# Designing a minibinder for a PAS fold-4 domain protein

The target is a PAS fold-4 domain-containing protein from Arsenophonus.

Target sequence: MNDISINIIDSIIMMIENLDEPCGIKSINSEHIYMNNSARLFTNTPKNFSIEGKMDEAFPTTWSELFHELKEHDELTKIESSTMRVIEIDYWNGSSTLIPYISEKIPLLNKDKECIGVLWNAKKYSI

Starting binder: MSKEDKKEDKKEDEKEFKKALKFIRKQLEENGFDDKTPILIRMKNPSTGDSVSFYSPGDKLDIILKFKKEYKEFMKK

Modelled complex:
Amino acid sequence: MNDISINIIDSIIMMIENLDEPCGIKSINSEHIYMNNSARLFTNTPKNFSIEGKMDEAFPTTWSELFHELKEHDELTKIESSTMRVIEIDYWNGSSTLIPYISEKIPLLNKDKECIGVLWNAKKYSI
Amino acid sequence: MSKEDKKEDKKEDEKEFKKALKFIRKQLEENGFDDKTPILIRMKNPSTGDSVSFYSPGDKLDIILKFKKEYKEFMKK
């Protein structure tokens, strides 16, 4: 990742770090770069677990069981260079009932339209 | 575990399954999602604690039929 891409990523981190919405960033290789506090709570990621450089399958959470599908979504986002939306239903945050979320995978593009990473979020929809 | 207890567990599993289907239909209809919206579901067998993942890349009817079939097979011992 070049210096320009690093500056773009750092700017995105500053924008999402204080959001109440779960948000994170993955590298072009689907390795986690950053997860804000809401994302850590959403995924039950332990506070002291280092996420940097980890792929989904390495996480100590149940959502890691979905790593094949999550990587496929990351690849489609990068190849299509467009936002991908997914309905995700799981026992989020240790719930005893299924909780529906809408996730978005957003390609991070530099000024030359090259994908430098994937920004993701998750939005809870109440019934 | 008695036969009566197994019936109660299966009834509660079917209720959770139907709730998941109702949610999928609601999201597709109310939020402008189309039949091609990918759906990713992880479900847990409350009797064993095992999980099954269900993925459909799109096709609303196919998603429902596939989910119903795979969940039913997963809930068998």

Every structure and effect here comes from comparing computed models of the complex, and none is measured.

Step 1. We change the binder's glutamine 27 to glutamate, threonine 37 to aspartate and tyrosine 55 to asparagine. The old residues touch the target's Tyr125, Ile87, and Glu69 and His73, respectively. The modelled interaction gets weaker, and the binder has no reliable placement. Burying new charges may be costly, as may losing the tyrosine ring.

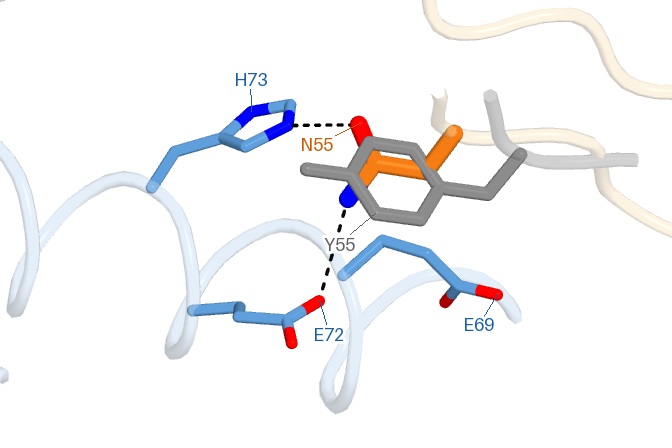
Tyrosine 55 to asparagine near the target's Glu69, Glu72 and His73, with the old side chain gray, the new one orange and target residues blue. Only one of the repeated predictions is pictured each time, with dashes for its possible hydrogen bonds; a bond that most other predictions lack is treated as absent in the text.

Step 2. Next come leucine 28 to phenylalanine, leucine 40 to methionine and arginine 42 to phenylalanine. Leu28 grazes the target's Ile87. On the binder's first strand, Leu40 rests against the target's Leu66 and His73, and Arg42 forms salt bridges with its Glu65 and Asp90. This variant comes out behind in the prediction, with an uncertain pose. Phenylalanine cannot pair with acids, which is one likely cost.

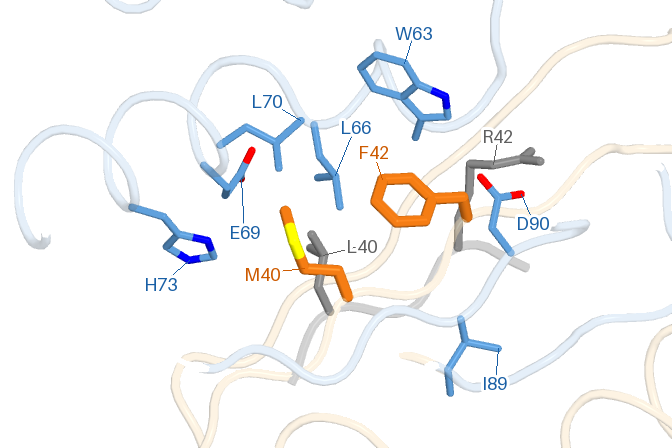
Arginine 42 to phenylalanine and leucine 40 to methionine, near the target's Leu66, His73 and Asp90.

Step 3. We try lysine 19 to leucine, leucine 28 to tyrosine and serine 53 to asparagine. Lys19 has no steady partner, while Leu28 and Ser53 brush the target's Ile87 and Leu66. The prediction is essentially unchanged, so we keep the parent, our best design so far. Leu19 reaches the target's Ile127 and Asn53 its Leu66, but the binder's Arg42 and Met43 lose contacts, perhaps cancelling the gains.

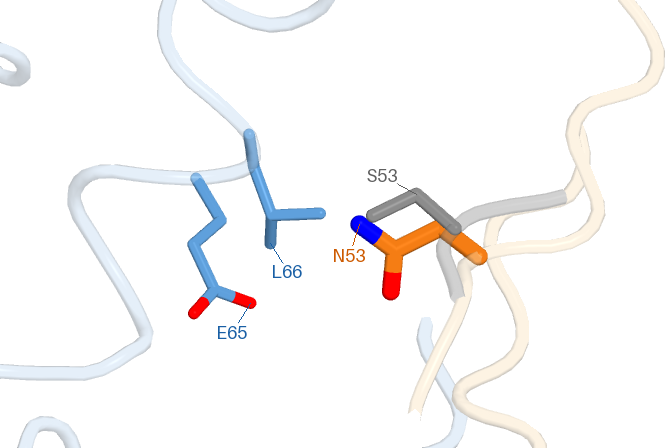
Serine 53 to asparagine beside the target's Glu65 and Leu66.

Step 4. In the binder's first helix, we take glutamate 16 to arginine and isoleucine 24 to methionine. Glu16 skims the target's Thr97 and Leu98, and Ile24 sits against its Ile89. The modelled interaction gets much weaker. With no dependable pose, we cannot say whether the reversed charge or the more flexible side chain is responsible.

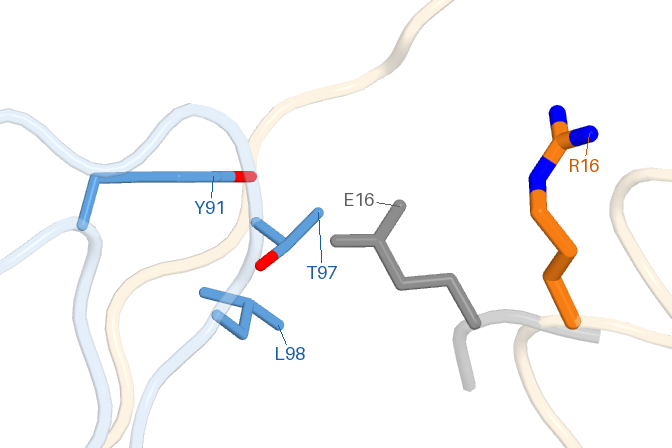
Glutamate 16 to arginine near the target's Tyr91, Thr97 and Leu98.

Step 5. Now we change phenylalanine 23 to valine and tyrosine 55 to arginine. Phe23 lies on the target's Pro100, and Tyr55 on its Glu69 and His73. The pair comes out far behind in the prediction, without a settled binding position. Valine is probably too short to cover the proline as a ring does, though Arg55 may contribute.

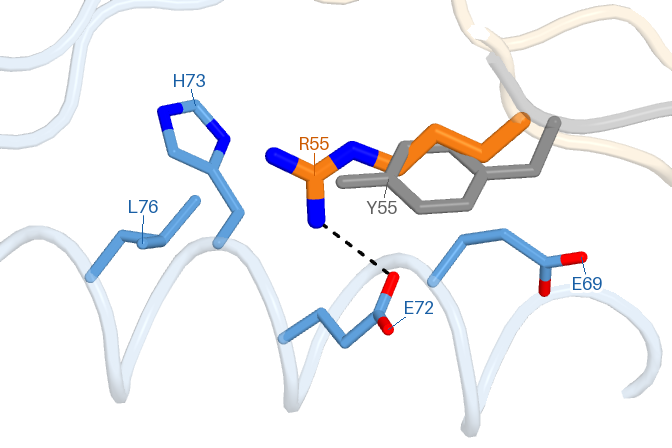
Tyrosine 55 to arginine near the target's Glu69, Glu72, His73 and Leu76.

Step 6. We combine glutamate 16 to isoleucine, phenylalanine 23 to valine and leucine 40 to glutamate. Glu16 lightly touches the target's Leu98, Phe23 covers its Pro100, and Leu40 fits among its Leu66, Glu69, His73 and Glu88. The modelled interaction weakens sharply, and the pose is unresolved. Besides the missing ring, a partly buried acid between two target glutamates is a plausible cause.

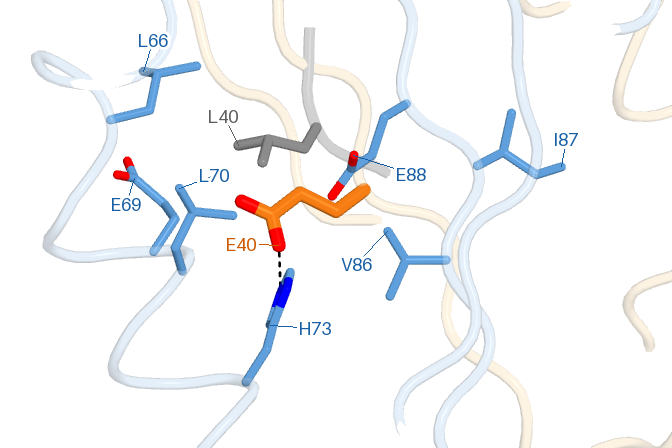
Leucine 40 to glutamate among the target's Leu66, Glu69, His73 and Glu88.

Step 7. The replacements are glutamate 16 to phenylalanine, phenylalanine 33 to isoleucine and isoleucine 39 to proline. Glu16 borders the target's Leu98, Phe33 meets its Arg85 and Ile102, and Ile39 its Ile87. This design falls well behind in the prediction and cannot be placed with confidence. Proline may distort the binder strand that pairs, backbone to backbone, with the target's.

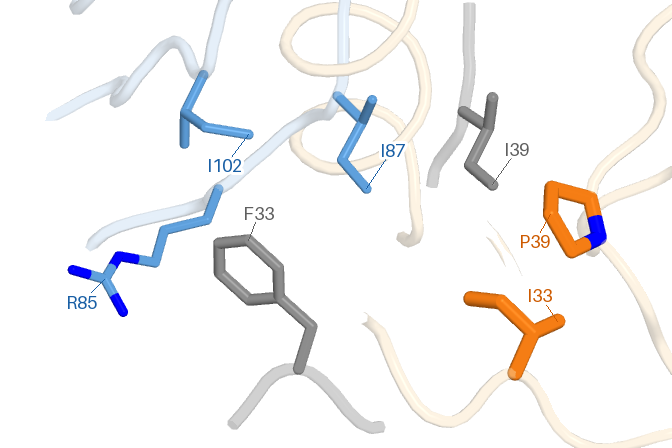
Phenylalanine 33 to isoleucine and isoleucine 39 to proline, laid onto the parent's pose near the target's Arg85, Ile87 and Ile102.

Step 8. We change phenylalanine 33 to leucine, methionine 43 to isoleucine and asparagine 45 to methionine. Phe33, in a loop, touches the target's Arg85 and Ile102, Met43 touches its Leu98, and Asn45 has no lasting contact. The modelled interaction gets stronger, and this becomes the parent. Leu33 now lies against the target's Ile87 and Tyr125, Ile43 just reaches its Tyr91, and Met45 stays free. Leucine may fit that hydrophobic patch better, but the three effects are not separated.

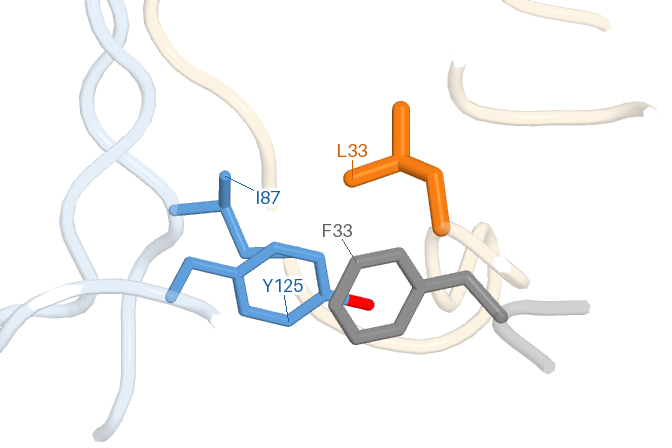
Phenylalanine 33 to leucine by the target's Ile87 and Tyr125, with the old binder laid onto the new pose.

Step 9. Here we take isoleucine 41 to tryptophan, arginine 42 to aspartate and serine 51 to lysine. Ile41 contacts the target's Ile89, Arg42 pairs with its Asp90, and Ser51 hydrogen-bonds to its Glu65. The predicted interaction is far weaker, with no trustworthy pose. Aspartate probably turns attraction into repulsion, and tryptophan may crowd the paired strands.

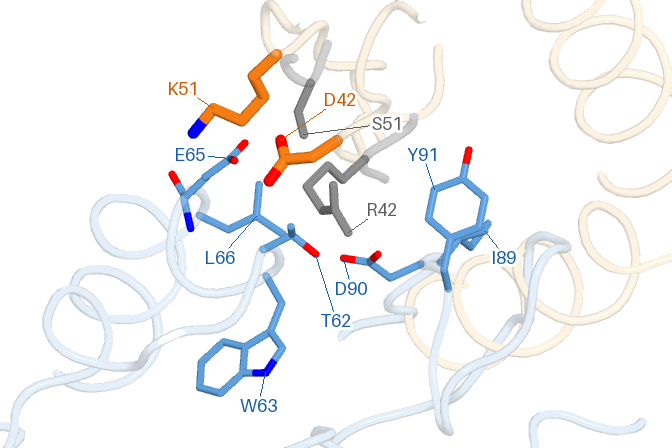
Arginine 42 to aspartate and serine 51 to lysine, laid onto the parent's pose near the target's Glu65 and Asp90.

Step 10. We try glycine 32 to valine and glutamate 70 to glutamine. The backbone of Gly32 hydrogen-bonds to the target's Tyr125, while Glu70, in the second helix, has no regular partner. The variant comes out ahead in the prediction, and we carry both forward. Val32 rests on that tyrosine, trading the hydrogen bond for nonpolar contact. Gln70 stays off the interface, though removing a negative charge might help against an acidic surface.

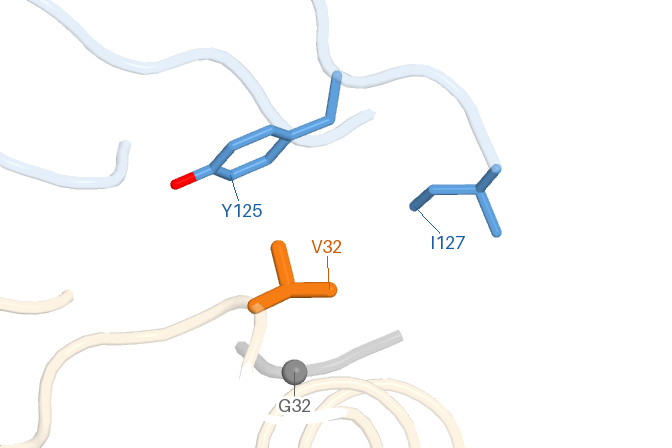
Glycine 32 to valine near the target's Tyr125 and Ile127.

Step 11. Next are glutamate 16 to arginine, phenylalanine 23 to histidine and tyrosine 55 to lysine. Glu16 grazes the target's Tyr91, Phe23 covers its Ile89 and Pro100, and Tyr55 hydrogen-bonds to its His73. The modelled interaction gets much weaker. Arg16 only brushes the target's Ser96, His23 moves to its Leu98, and Lys55 forms a salt bridge with its Glu72. Losing the hydrophobic anchor at 23 may outweigh the new polar contacts.

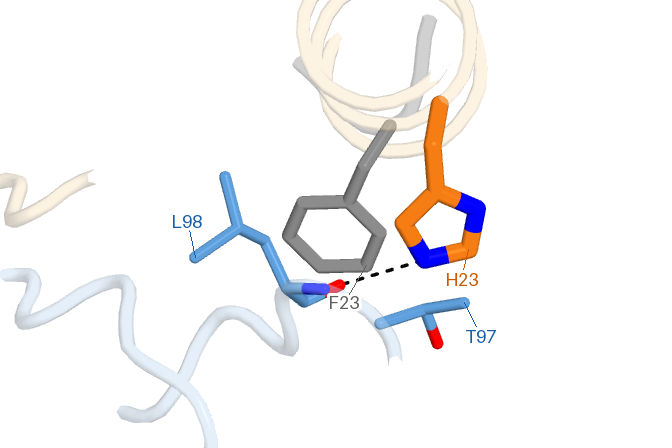
Phenylalanine 23 to histidine near the target's Thr97 and Leu98, with the old binder laid onto the new pose.

Step 12. We change lysine 19 to glutamate and isoleucine 39 to valine. Lys19 makes no steady contact, and Ile39 sits on the target's Ile87. The design comes out behind in the prediction. Val39 touches both Ile87 and Ile89 of the target, and Glu19 remains free, so the contacts do not explain the loss. The added negative charge is one possibility.

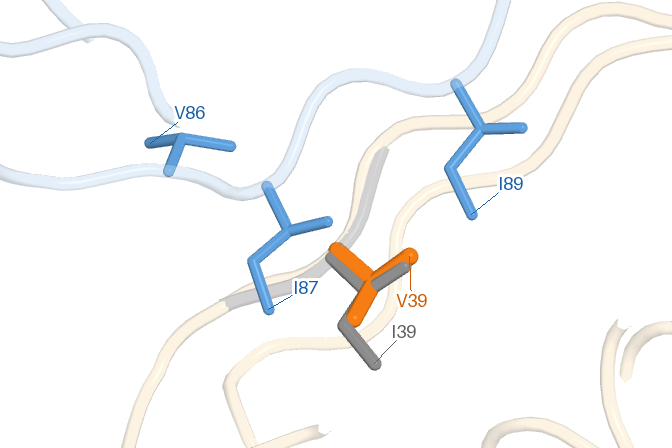
Isoleucine 39 to valine beside the target's Val86, Ile87 and Ile89.

Step 13. Along the pairing segment, we take proline 38 to glutamate, arginine 42 to phenylalanine and lysine 44 to valine. Pro38 touches the target's Val86, Arg42 its Thr62 and Asp90, and Lys44 its Tyr91. The modelled interaction drops steeply, leaving the placement in doubt. Removing two positive charges and adding an acid probably suits this acidic region poorly.

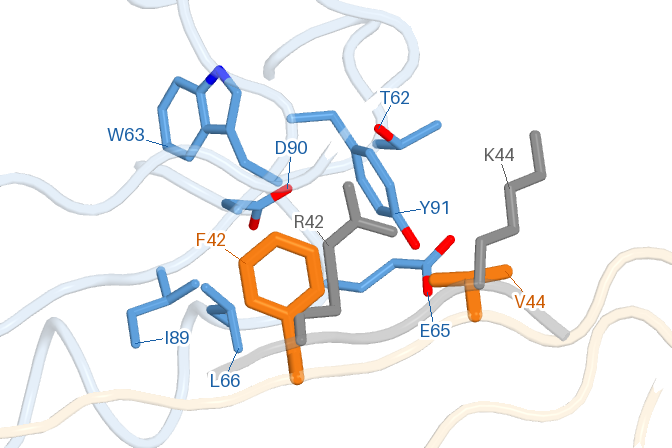
Arginine 42 to phenylalanine and lysine 44 to valine, laid onto the parent's pose near the target's Asp90 and Tyr91.

Step 14. The replacements are lysine 26 to arginine, proline 46 to lysine and serine 53 to lysine. Only Ser53 has a steady contact, a hydrogen bond to the target's Glu69. The modelled interaction gets stronger, giving us a new parent. Lys53 forms a salt bridge with that glutamate, lies along the target's Leu66 and hydrogen-bonds to its Glu65 backbone. Arg26 reaches the target's Ile127, while Lys46 stays free. A long, positive side chain seems suited to this acidic helix, although any of the three may contribute.

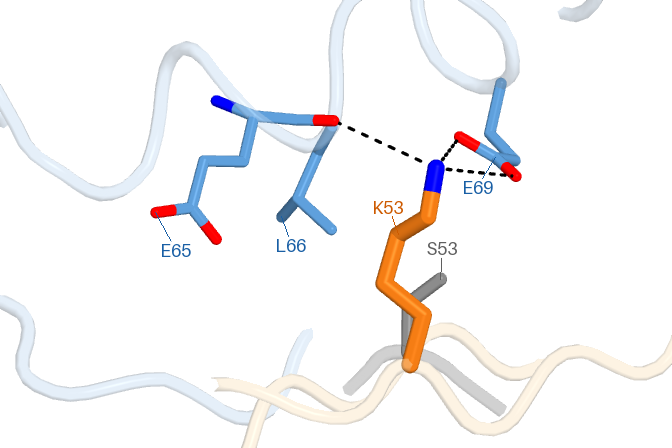
Serine 53 to lysine near the target's Glu65, Leu66 and Glu69.

Step 15. We try glutamate 16 to aspartate, arginine 26 to methionine and arginine 42 to lysine. Glu16 skims the target's Thr97 and Leu98, Arg26 touches its Ile127, and Arg42 bridges its Glu65 and Asp90. This one comes out behind in the prediction. Asp16 gains a hydrogen bond to the target's Tyr91 and Met26 retains the Ile127 contact, but Lys42 keeps only the Asp90 salt bridge. Arginine's broader charged group may be better at serving two acids.

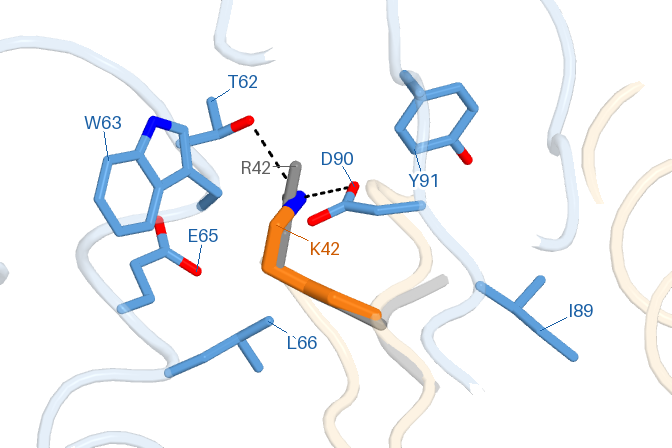
Arginine 42 to lysine near the target's Thr62, Glu65 and Asp90.

Step 16. We combine isoleucine 39 to valine, tyrosine 55 to lysine and phenylalanine 67 to leucine. Ile39 touches the target's Ile87, Tyr55 its Glu69, Glu72 and His73, and Phe67 nothing consistently. The modelled interaction gets stronger, and all three pass into the parent. The binder shifts along the target strand, with Val39 meeting the target's Arg85 and Ile87, and Lys55 pairing with its Glu80. Leu67 stays off the interface. Val39 and Lys55 each appeared in a losing variant, so their value probably depends on the other replacements and the new pose.

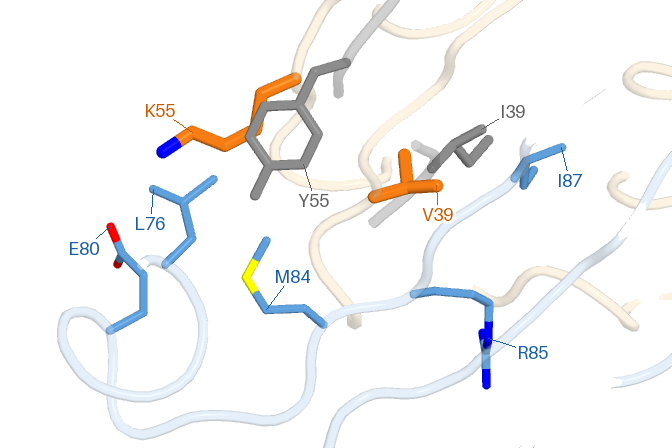
Tyrosine 55 to lysine and isoleucine 39 to valine near the target's Glu80, Arg85 and Ile87, with the old binder laid onto the new pose.

Step 17. Now we change valine 32 to tryptophan, threonine 37 to glutamine and lysine 55 to leucine. Val32 brushes the target's Arg85 and Tyr125, Thr37 touches its Thr83 and Arg85, and Lys55 pairs with its Glu80. In the prediction, the variant falls behind. Trp32 reaches the target's Arg85 and Ile87, Gln37 its Thr83 and Met84, and Leu55 its Glu72 and His73. These contacts apparently cannot make up for the lost salt bridge and a lost backbone bond from the binder's Pro38.

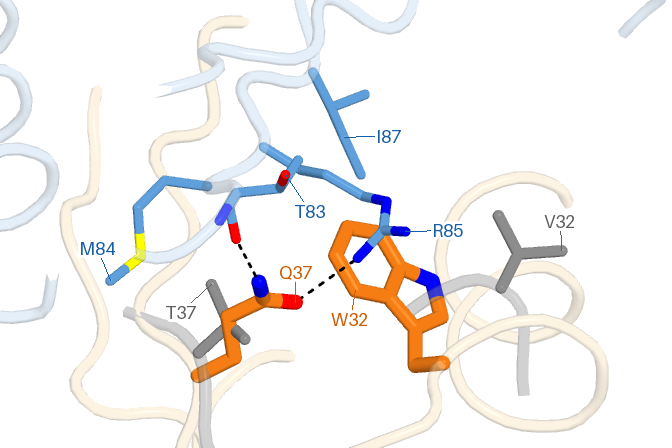
Threonine 37 to glutamine and valine 32 to tryptophan near the target's Thr83, Met84, Arg85 and Ile87, with the old binder laid onto the new pose.

Step 18. We take arginine 42 to isoleucine and lysine 46 to glutamate. Arg42 now forms salt bridges with the target's Glu88 and Asp90, and Lys46 lies against its Tyr91. The modelled interaction gets far weaker. Ile42 preserves the backbone pairing and Glu46 the tyrosine contact, but both salt bridges vanish, as do hydrogen bonds from the binder's Glu16. The loss of charge complementarity is the likely reason.

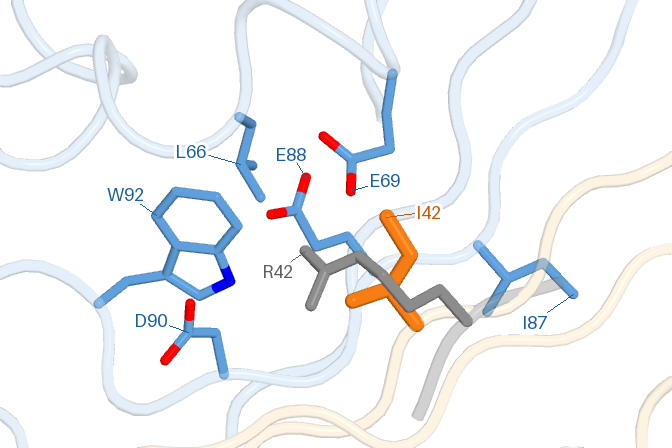
Arginine 42 to isoleucine near the target's Ile87, Glu88 and Asp90.

The best design is the one from step 16, which also carries the replacements from steps 8, 10 and 14. It comes out far ahead of the start in the prediction, with a confidently modelled interface.

Final binder: MSKEDKKEDKKEDEKEFKKALKFIRRQLEENVLDDKTPVLIRIKMKSTGDSVKFKSPGDKLDIILKLKKQYKEFMKK

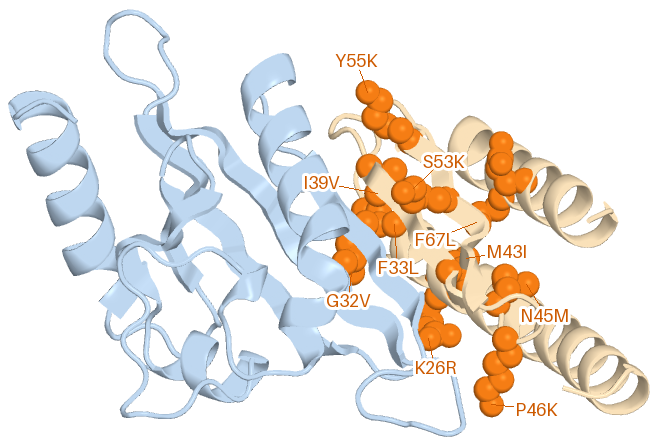
The final complex, with the target pale blue, the binder pale orange and side chains that differ from the start as orange spheres.

So what does this target want? The predictions favor a binder strand, around positions 38 to 44, that pairs with the backbone of the target's Arg85, Ile87 and Ile89. Medium-sized hydrophobic side chains at binder positions 24, 33, 39, 41 and 43 cover those two isoleucines, while the binder's Leu40 fits against the target's His73, Leu76, Met84 and Val86. On the binder's helix, Phe23 covers the target's Pro100, Ile102, Tyr125 and Ile127, and Glu16 hydrogen-bonds to its Thr97 and Leu98.

The predictions also favor positive charges facing the target's acids: arginine at binder position 42 for Glu88 and Asp90, lysine at 53 for Glu69 and, in the shifted pose, lysine at 55 for Glu80. Every variant that replaces the binder's Glu16, Phe23 or Arg42 comes out behind, though always with other replacements present. With that caveat, the models argue against a small or polar residue at 23, proline within the pairing strand, and new acids along it.